Side-chain replacements in a minibinder for arsenate reductase

Target, arsenate reductase from Piscirickettsiaceae: MKHAIIYHNPRCSKSRQTRTLLEENGFEIEEVRYLDTPPTVEMMDTLCDLLGVAPTEIVRTGEAEFKALGLSLKDNATNRQAWLEILHQHPKLIQRPIVRIGDKAVIGRPPENVLSLF

Starting minibinder, 74 residues: SPEELRERRAARRLGELKRQIEESIASGDLARAMALYYEAMRYIYSSGLPDELKEGYLREFKALRKRVEARAAQ

The predicted pose of the binder on its target:
């Protein structure tokens, strides 16, 4: 695999370190600044399946926005569509970085997780 | 062959997950059904199976997910 997509936040050290690992291993990087261009509900749906997780598992519950919106992971726990819409509307809540290579994905936390995709 | 053994293990594990998902849907435990669905998805993508077999399993489990979603919408 020579092409990687990274859902990137340049202010996040794990995201920067993950991007660096991809560069050092010769990947052509497609960078998605998800805070500026939030992934569509369809794209988030696909990413969750590739990651093997429910959308609630990639919610950053420590964000002030999570509390400000009155969210709880227990509310609508099985309502996949509702959670995907929340992540699209509030992209700060998306765990990062997400890296996709072909039909595989990981969260780069720790950044070395991307090595499993090579 | 190592390939045939891998395919047999996958069929056994995914068959068990399918049965557990179906039982969870029948009992109305939709949260458990979805947790098992994601376990199956992680297994399929990490399995090393040929693409054609992976695609078949993905279609099968996505159909189960849609059943869970339909029950949740009621």
């Amino acid at each position: 695999m020579k092409h990687a997509i990274i859902y990137h936040n340049p202010r996040c050290s794990k995201s920067r370190q993950t991007r660096t690992l991809l560069e050092e291993n010769g990947f052509e990087i497609e960078e998605v600044r998800y805070l500026d261009t939030p992934p569509t509900v369809e794209m988030m749906d696909t990413l969750c399946d590739l990651l093997g997780v429910a959308p609630t598992e990639i919610v950053r519950t420590g964000e002030a926005e999570f509390k400000a919106l009155g969210l709880s992971l227990k509310d609508n726990a099985t309502n996949r569509q509702a959670w995907l819409e929340i992540l699209h509307q509030h992209p700060k809540l998306i765990q990062r970085p997400i890296v996709r290579i072909g039909d595989k994905a990981v969260i780069g936390r720790p950044p070395e997780n991307v090595l499993s995709l090579f | 062959s190592p390939e045939e053994l891998r395919e047999r293990r996958a069929a056994r594990r995914l068959g068990e997950l399918k049965r557990q998902i179906e039982e969870s849907i029948a009992s109305g435990d939709l949260a458990r059904a979805m947790a098992l669905y994601y376990e199956a998805m992680r297994y399929i993508y990490s399995s090393g199976l040929p693409d054609e077999l992976k695609e078949g399993y993905l279609r099968e489990f996505k159909a189960l997910r849609k059943r869970v979603e339909a029950r949740a919408a009621q």

The target site combines acidic D45, D49 and D103, a nonpolar stretch from L50 to P55, and basic R80. The starting binder meets it with Y37, Y38, M41 and Y45 on helix 2 and R65 on helix 3. All structures and binding outcomes here are computed, and none has been measured. Each step makes one or more replacements in the parent, the best binder up to that point.

1. What does Y38V, on binder helix 2, do? Result: Predicted affinity decreases, and the parent stays. The tyrosine rests against target G52 and V53, whereas the valine variant cannot be placed reliably on the target. A short, branched side chain probably cannot cover this loop as the broad ring does.

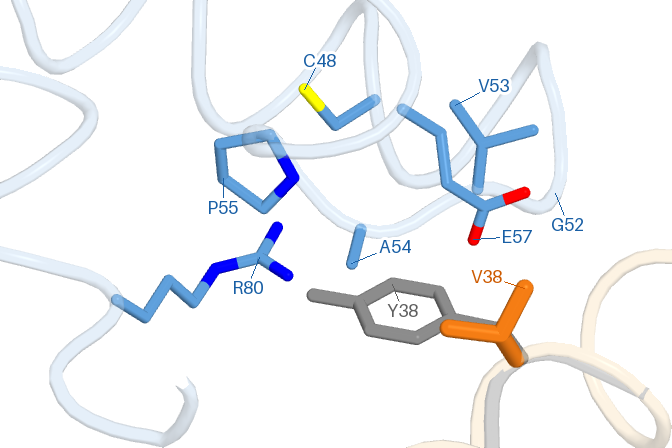
Y38V is overlaid on the parent's pose near target G52, V53 and A54, with the old side chain gray, the new one orange and target residues blue. In every panel, a dashed line is a polar contact in that particular model; the discussion ignores those that don't recur across predictions.

2. How does E69M on helix 3 fare? Result: Predicted affinity is about the same, so the replacement is dropped. The glutamate only grazes target R80, while methionine lies against target T78. Binder Y45 also gains a hydrogen bond to target T46, and binder S46 meets target D103, but these additions bring no clear benefit.

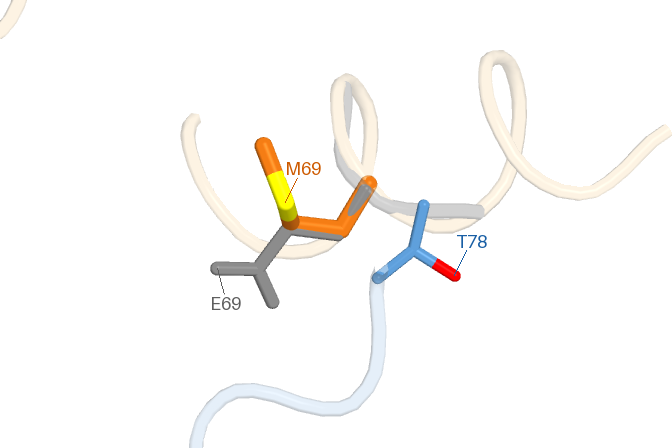
E69M is shown beside target T78, with the parent overlaid on the new pose.

3. What follows from L58R on helix 3? Result: Predicted affinity increases, and this variant becomes the parent. Neither leucine nor arginine touches the target consistently here, although binder Y38 gains a hydrogen bond to the backbone of target A54. A positive charge may suit the acidic site, but no direct contact at position 58 explains the gain.

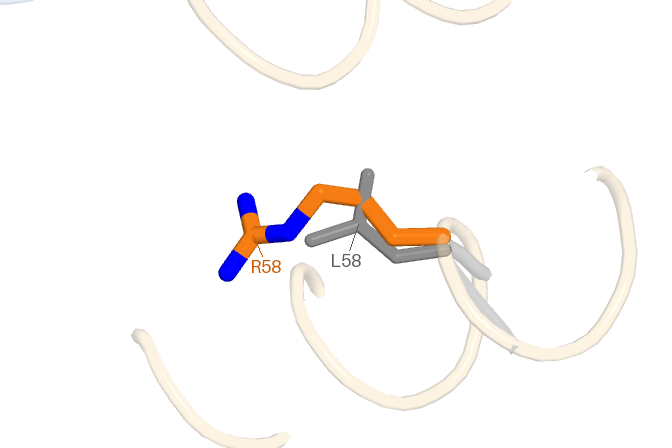
L58R is shown with the parent overlaid on the new pose and no target residue near enough to draw.

4. What happens with M41A/R65E, on helices 2 and 3? Result: Predicted affinity decreases sharply, and the pair is discarded. In the parent, M41 leans on target D49, and R65 forms a salt bridge with target D45 while lying against target R80. The variant has no dependable binding position. Alanine offers less packing surface and glutamate could repel the target's acids, but this step cannot separate the two effects.

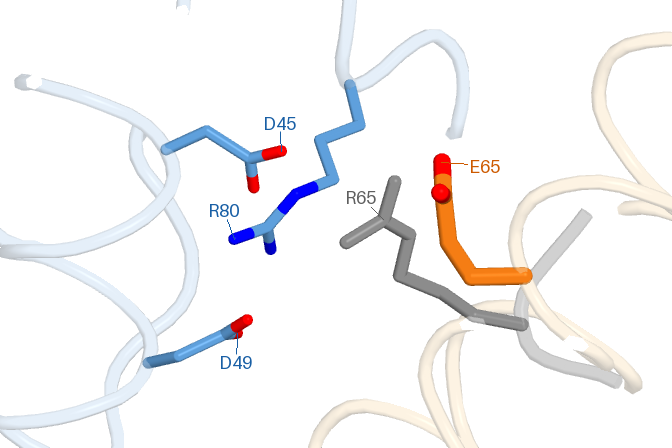
R65E is shown with target D45, D49 and R80.

5. What comes of A31D/Y45K, both on helix 2? Result: Predicted affinity increases, and both are carried forward. Where A31 had no lasting contact, D31 touches and hydrogen-bonds to target T78. Y45 lay against target L50 and D103, whereas K45 contacts target L51 and hydrogen-bonds to the backbone of L50 and A105, a natural role for lysine's amino group. The binder also shifts, bringing its M34 against target R80 and its Y38 against target A54, while some earlier contacts of Y37 and Y38 are lost. Neither replacement can be credited alone.

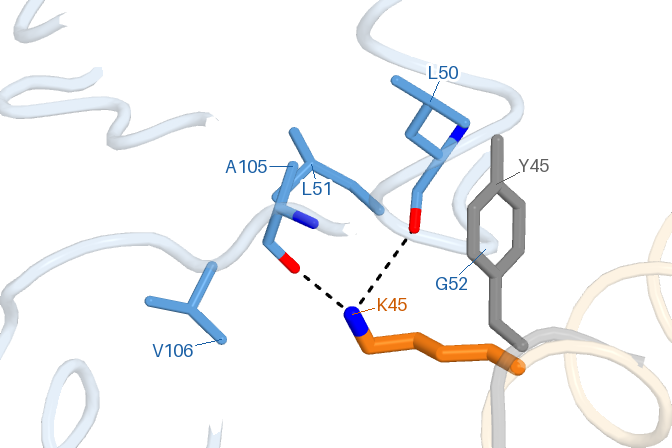
Y45K is shown near target L50, L51 and A105, with the parent overlaid on the new pose.

6. What if R58L returns leucine to helix 3? Result: There is a large decrease in predicted affinity, so R58 stays. In this parent the arginine reaches target L50, and with leucine the complex becomes uncertain. Since leucine could also make nonpolar contact, arginine's length or charge is probably what matters, in agreement with step 3.

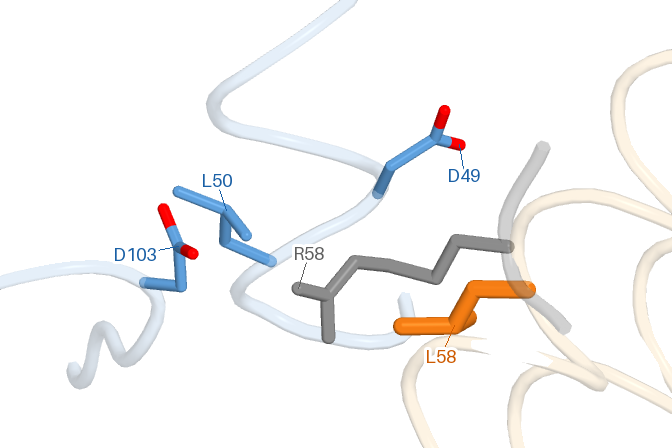
R58L is shown with target D49, L50 and D103.

7. How does the binder respond to Y38R on helix 2? Result: Predicted affinity decreases steeply, and Y38 is retained. The tyrosine covers target V53, A54 and P55 and hydrogen-bonds to target R80, while the arginine variant yields no trustworthy arrangement. Arginine may be repelled by R80, but uncharged valine also lost ground, which suggests that the ring itself suits this patch.

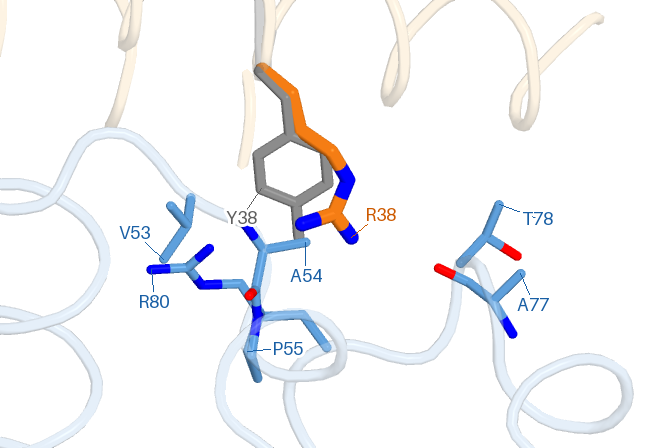
Y38R is overlaid on the parent's pose near target V53, A54, P55 and R80.

8. What does R65E on helix 3 do alone? Result: Predicted affinity decreases greatly, and the parent stands. Arginine pairs with target D45 and lies along target R80 despite their shared charge; with glutamate, the binder's placement is unresolved. Repulsion from target D45 and D49 plausibly outweighs any attraction to R80. In this parent, the loss does not require M41A.

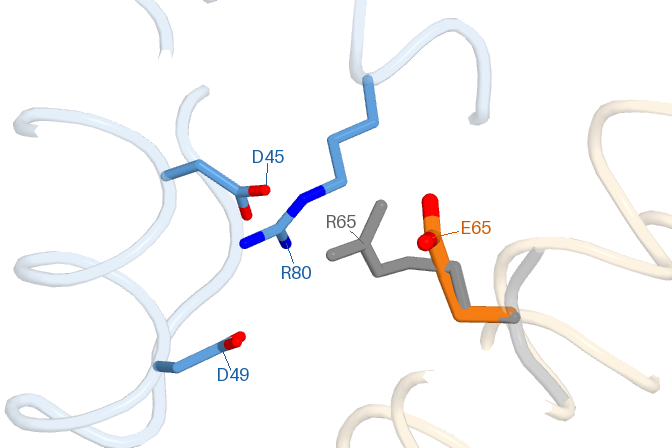
R65E is overlaid on the parent's pose near target D45, D49 and R80.

9. What about a neutral amide at the same position, R65N? Result: Again the decrease in predicted affinity is large, and R65 remains. No reliable complex emerges, so a negative charge is not the only way to upset this position. Short, polar asparagine probably supplies neither the salt bridge to target D45 nor the packing against target R80.

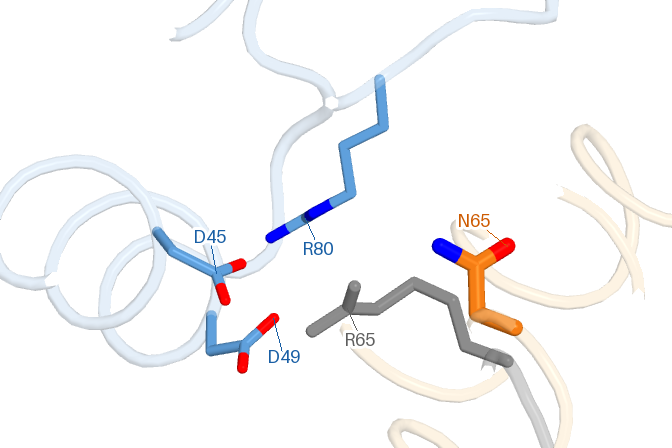
R65N is shown with target D45, D49 and R80.

10. What is the effect of K54R on helix 3? Result: Predicted affinity increases, giving a new parent. Lysine had no persistent contact, but arginine forms a salt bridge with target D103 and touches target K104, despite that residue's positive charge. Its longer reach and broader charged group may make the difference. Elsewhere, binder K45 gains a hydrogen bond to the backbone of target L51, and binder R65 a salt bridge with target D49.

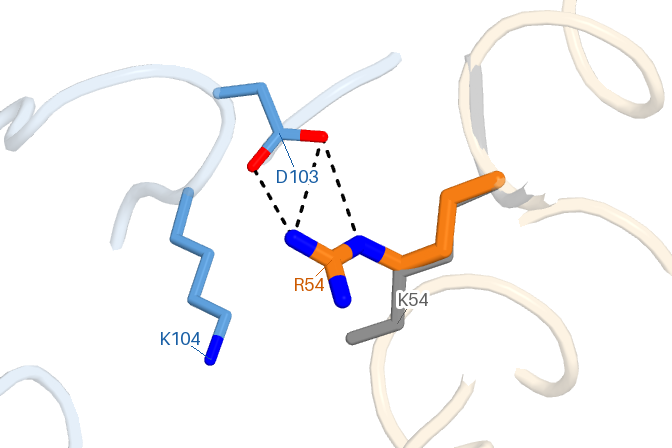
K54R is shown with target D103 and K104.

11. Does S24A on helix 1 alter the prediction? Result: Predicted affinity is essentially unchanged, and the parent keeps serine. Neither side chain makes regular contact with the target, so removing the hydroxyl appears to matter little to the interface.

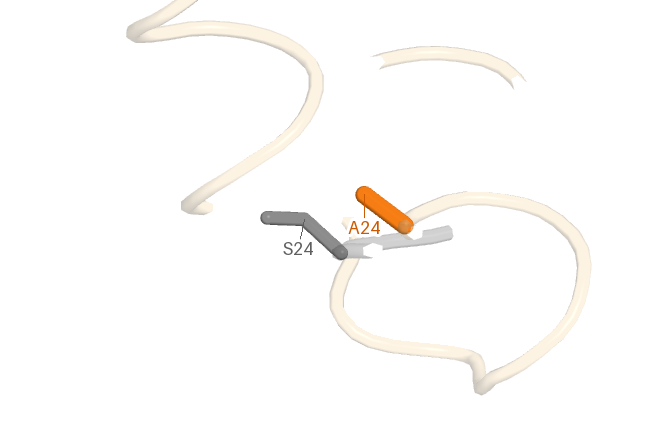
S24A is shown with no target residue close enough to draw.

12. Where does D51E on helix 3 lead? Result: Predicted affinity increases, and E51 joins the parent. Both acids sit near the like charge of target D103, but glutamate also rests against that residue. Its extra methylene may let the charge settle in a less awkward place while the chain makes contact.

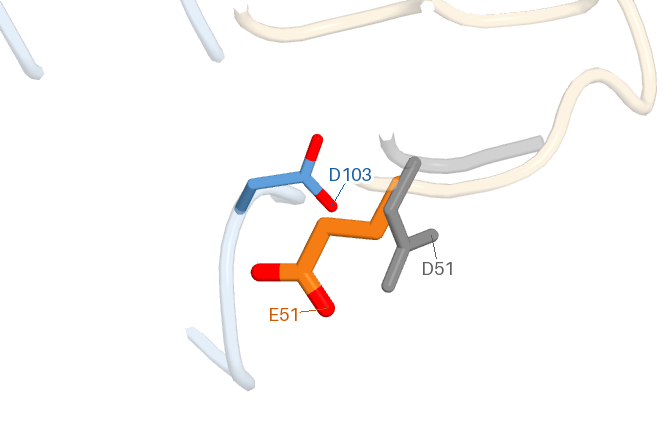
D51E is shown beside target D103.

13. How does K45Y/K66H, on helices 2 and 3, compare? Result: A large decrease in predicted affinity rules the pair out. Tyrosine returns to target L50 and D103, giving up lysine's hydrogen bonds to the backbone of target L51 and A105. The binder shifts, so that its Y37 and Y38 regain earlier packing while M34 leaves target A77 and E51 leaves target D103. Binder position 66 has no stable contact either way, making K45Y the likelier cause, though it is not tested alone.

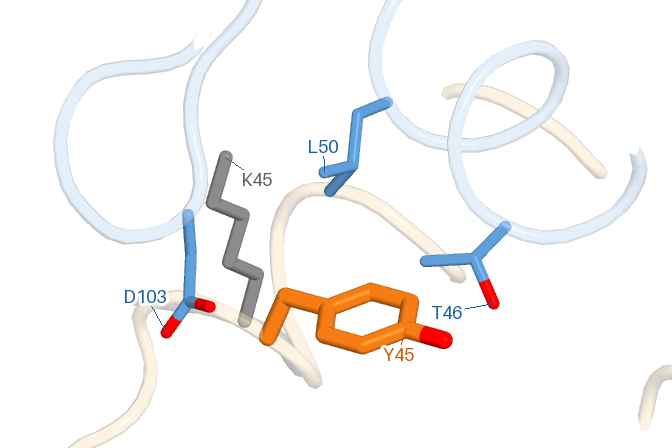
K45Y is shown near target T46, L50 and D103, with the parent overlaid on the new pose.

14. What happens with R65L/A72H, both on helix 3? Result: Predicted affinity holds roughly level, and neither is adopted. Leucine loses the salt bridges to target D45 and D49 but stays against target R80. A72 rested on target T78, whereas histidine only brushes T78 and N79. Binder D31 gains a hydrogen bond to T78, and binder M34 moves from target A77 to R80. Set beside steps 8 and 9, this suggests that nonpolar packing at position 65 can serve without the charge, although A72H or the newer parent may compensate.

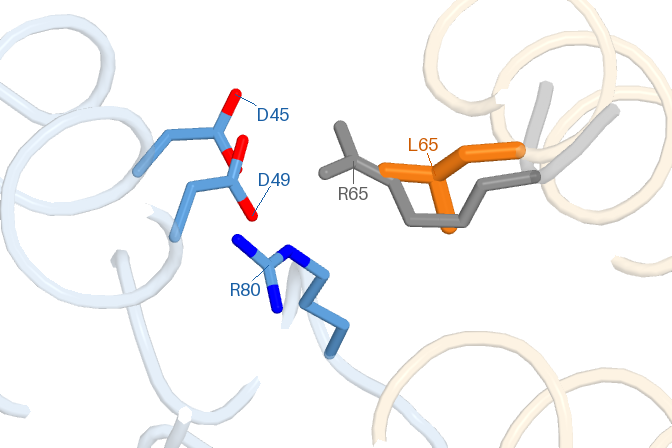
R65L is shown with target D45, D49 and R80.

15. What does E51S/F61Y do on helix 3? Result: There is little change in predicted affinity, so the parent stays. Serine removes the like-charge pairing with target D103 but also most of the contact, and these effects may cancel. Neither ring at binder position 61 engages the target steadily. Binder R54 gains contact with target K104, while binder M34 and A72 lose theirs with target A77 and T78.

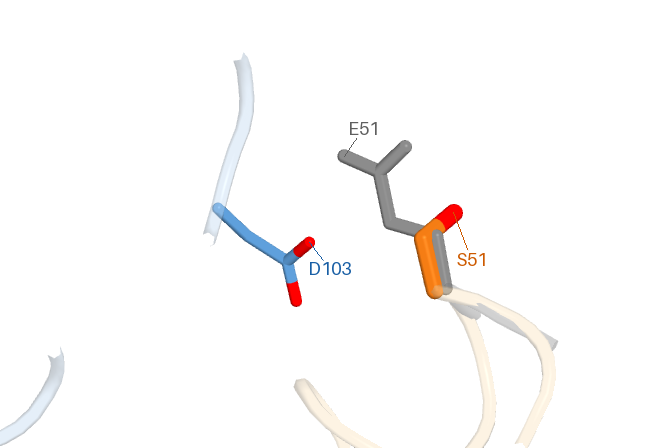
E51S is shown beside target D103.

16. And what of E51F/K62R, on the same helix? Result: Predicted affinity stays about where it was, and the pair is set aside. Phenylalanine keeps the contact with target D103 without a negative charge. At binder position 62, lysine's salt bridge to target D45 gives way to one from arginine to target D49. Both replacements seem to exchange one interaction for a comparable one.

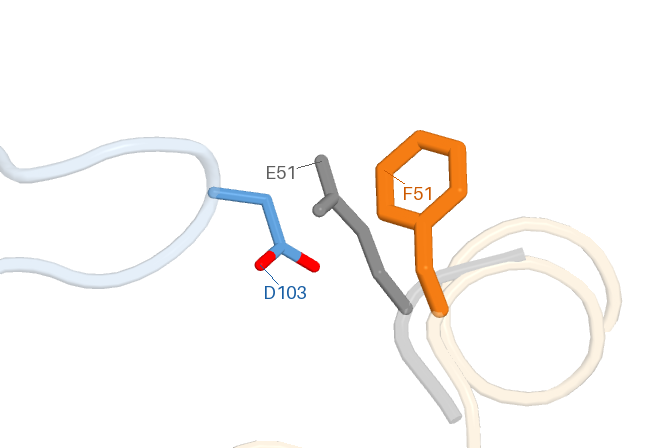
E51F is shown beside target D103.

17. How does M41V on helix 2 turn out? Result: Predicted affinity is much the same, and M41 is kept. Valine preserves methionine's contact with target D49 and adds one with target G52, while binder A72 parts from target T78. A smaller nonpolar side chain appears sufficient here.

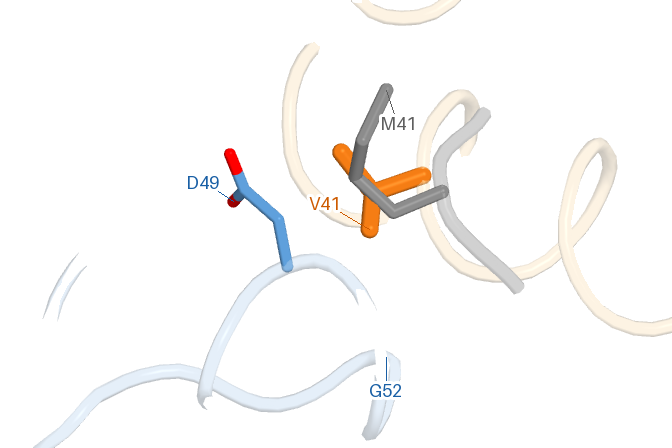
M41V is shown with target D49 and G52.

The best design overall comes from step 12 and carries A31D/Y45K/D51E/K54R/L58R. Its predicted affinity is far higher than that of the starting binder, and its interface is modeled with confidence.

Final sequence: SPEELRERRAARRLGELKRQIEESIASGDLDRAMALYYEAMRYIKSSGLPEELREGYRREFKALRKRVEARAAQ

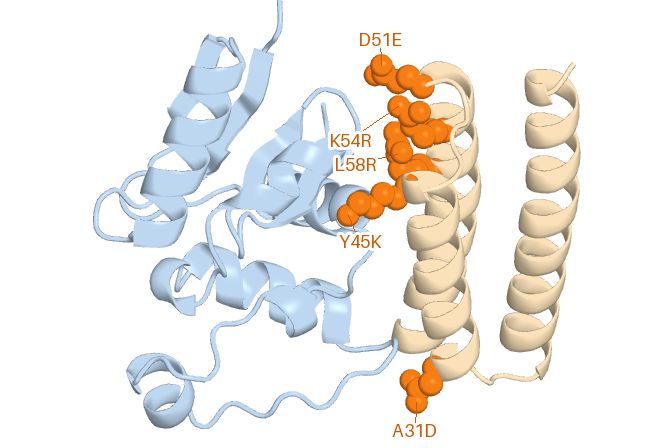
The whole final complex is shown with the target pale blue, the binder pale orange and the side chains that differ from the start as orange spheres.

What does this target want from a binder? On binder helix 2, the predictions favor tyrosine at 38, covering target V53 and A54 and hydrogen-bonding to R80. They also favor lysine at 45, bonding to the target backbone at L51 and A105, together with aspartate at 31 by target N76 and A77, though these two were only introduced jointly. Target D49 takes a hydrogen bond from binder Y37 and packing from either methionine or valine at 41.

On helix 3, the predictions favor long basic side chains facing the target's acids: R54 and R58 at target D103, K62 at D45, and R65 at D45 and D49. Position 65 also seems to need enough hydrocarbon to lie against target R80, with leucine tolerated alongside A72H. At 51, glutamate is preferred to aspartate, and serine or phenylalanine does about as well as glutamate in the pairs tried. The predictions argue against valine or arginine at 38, leucine at 58, glutamate or asparagine at 65, and probably tyrosine at 45.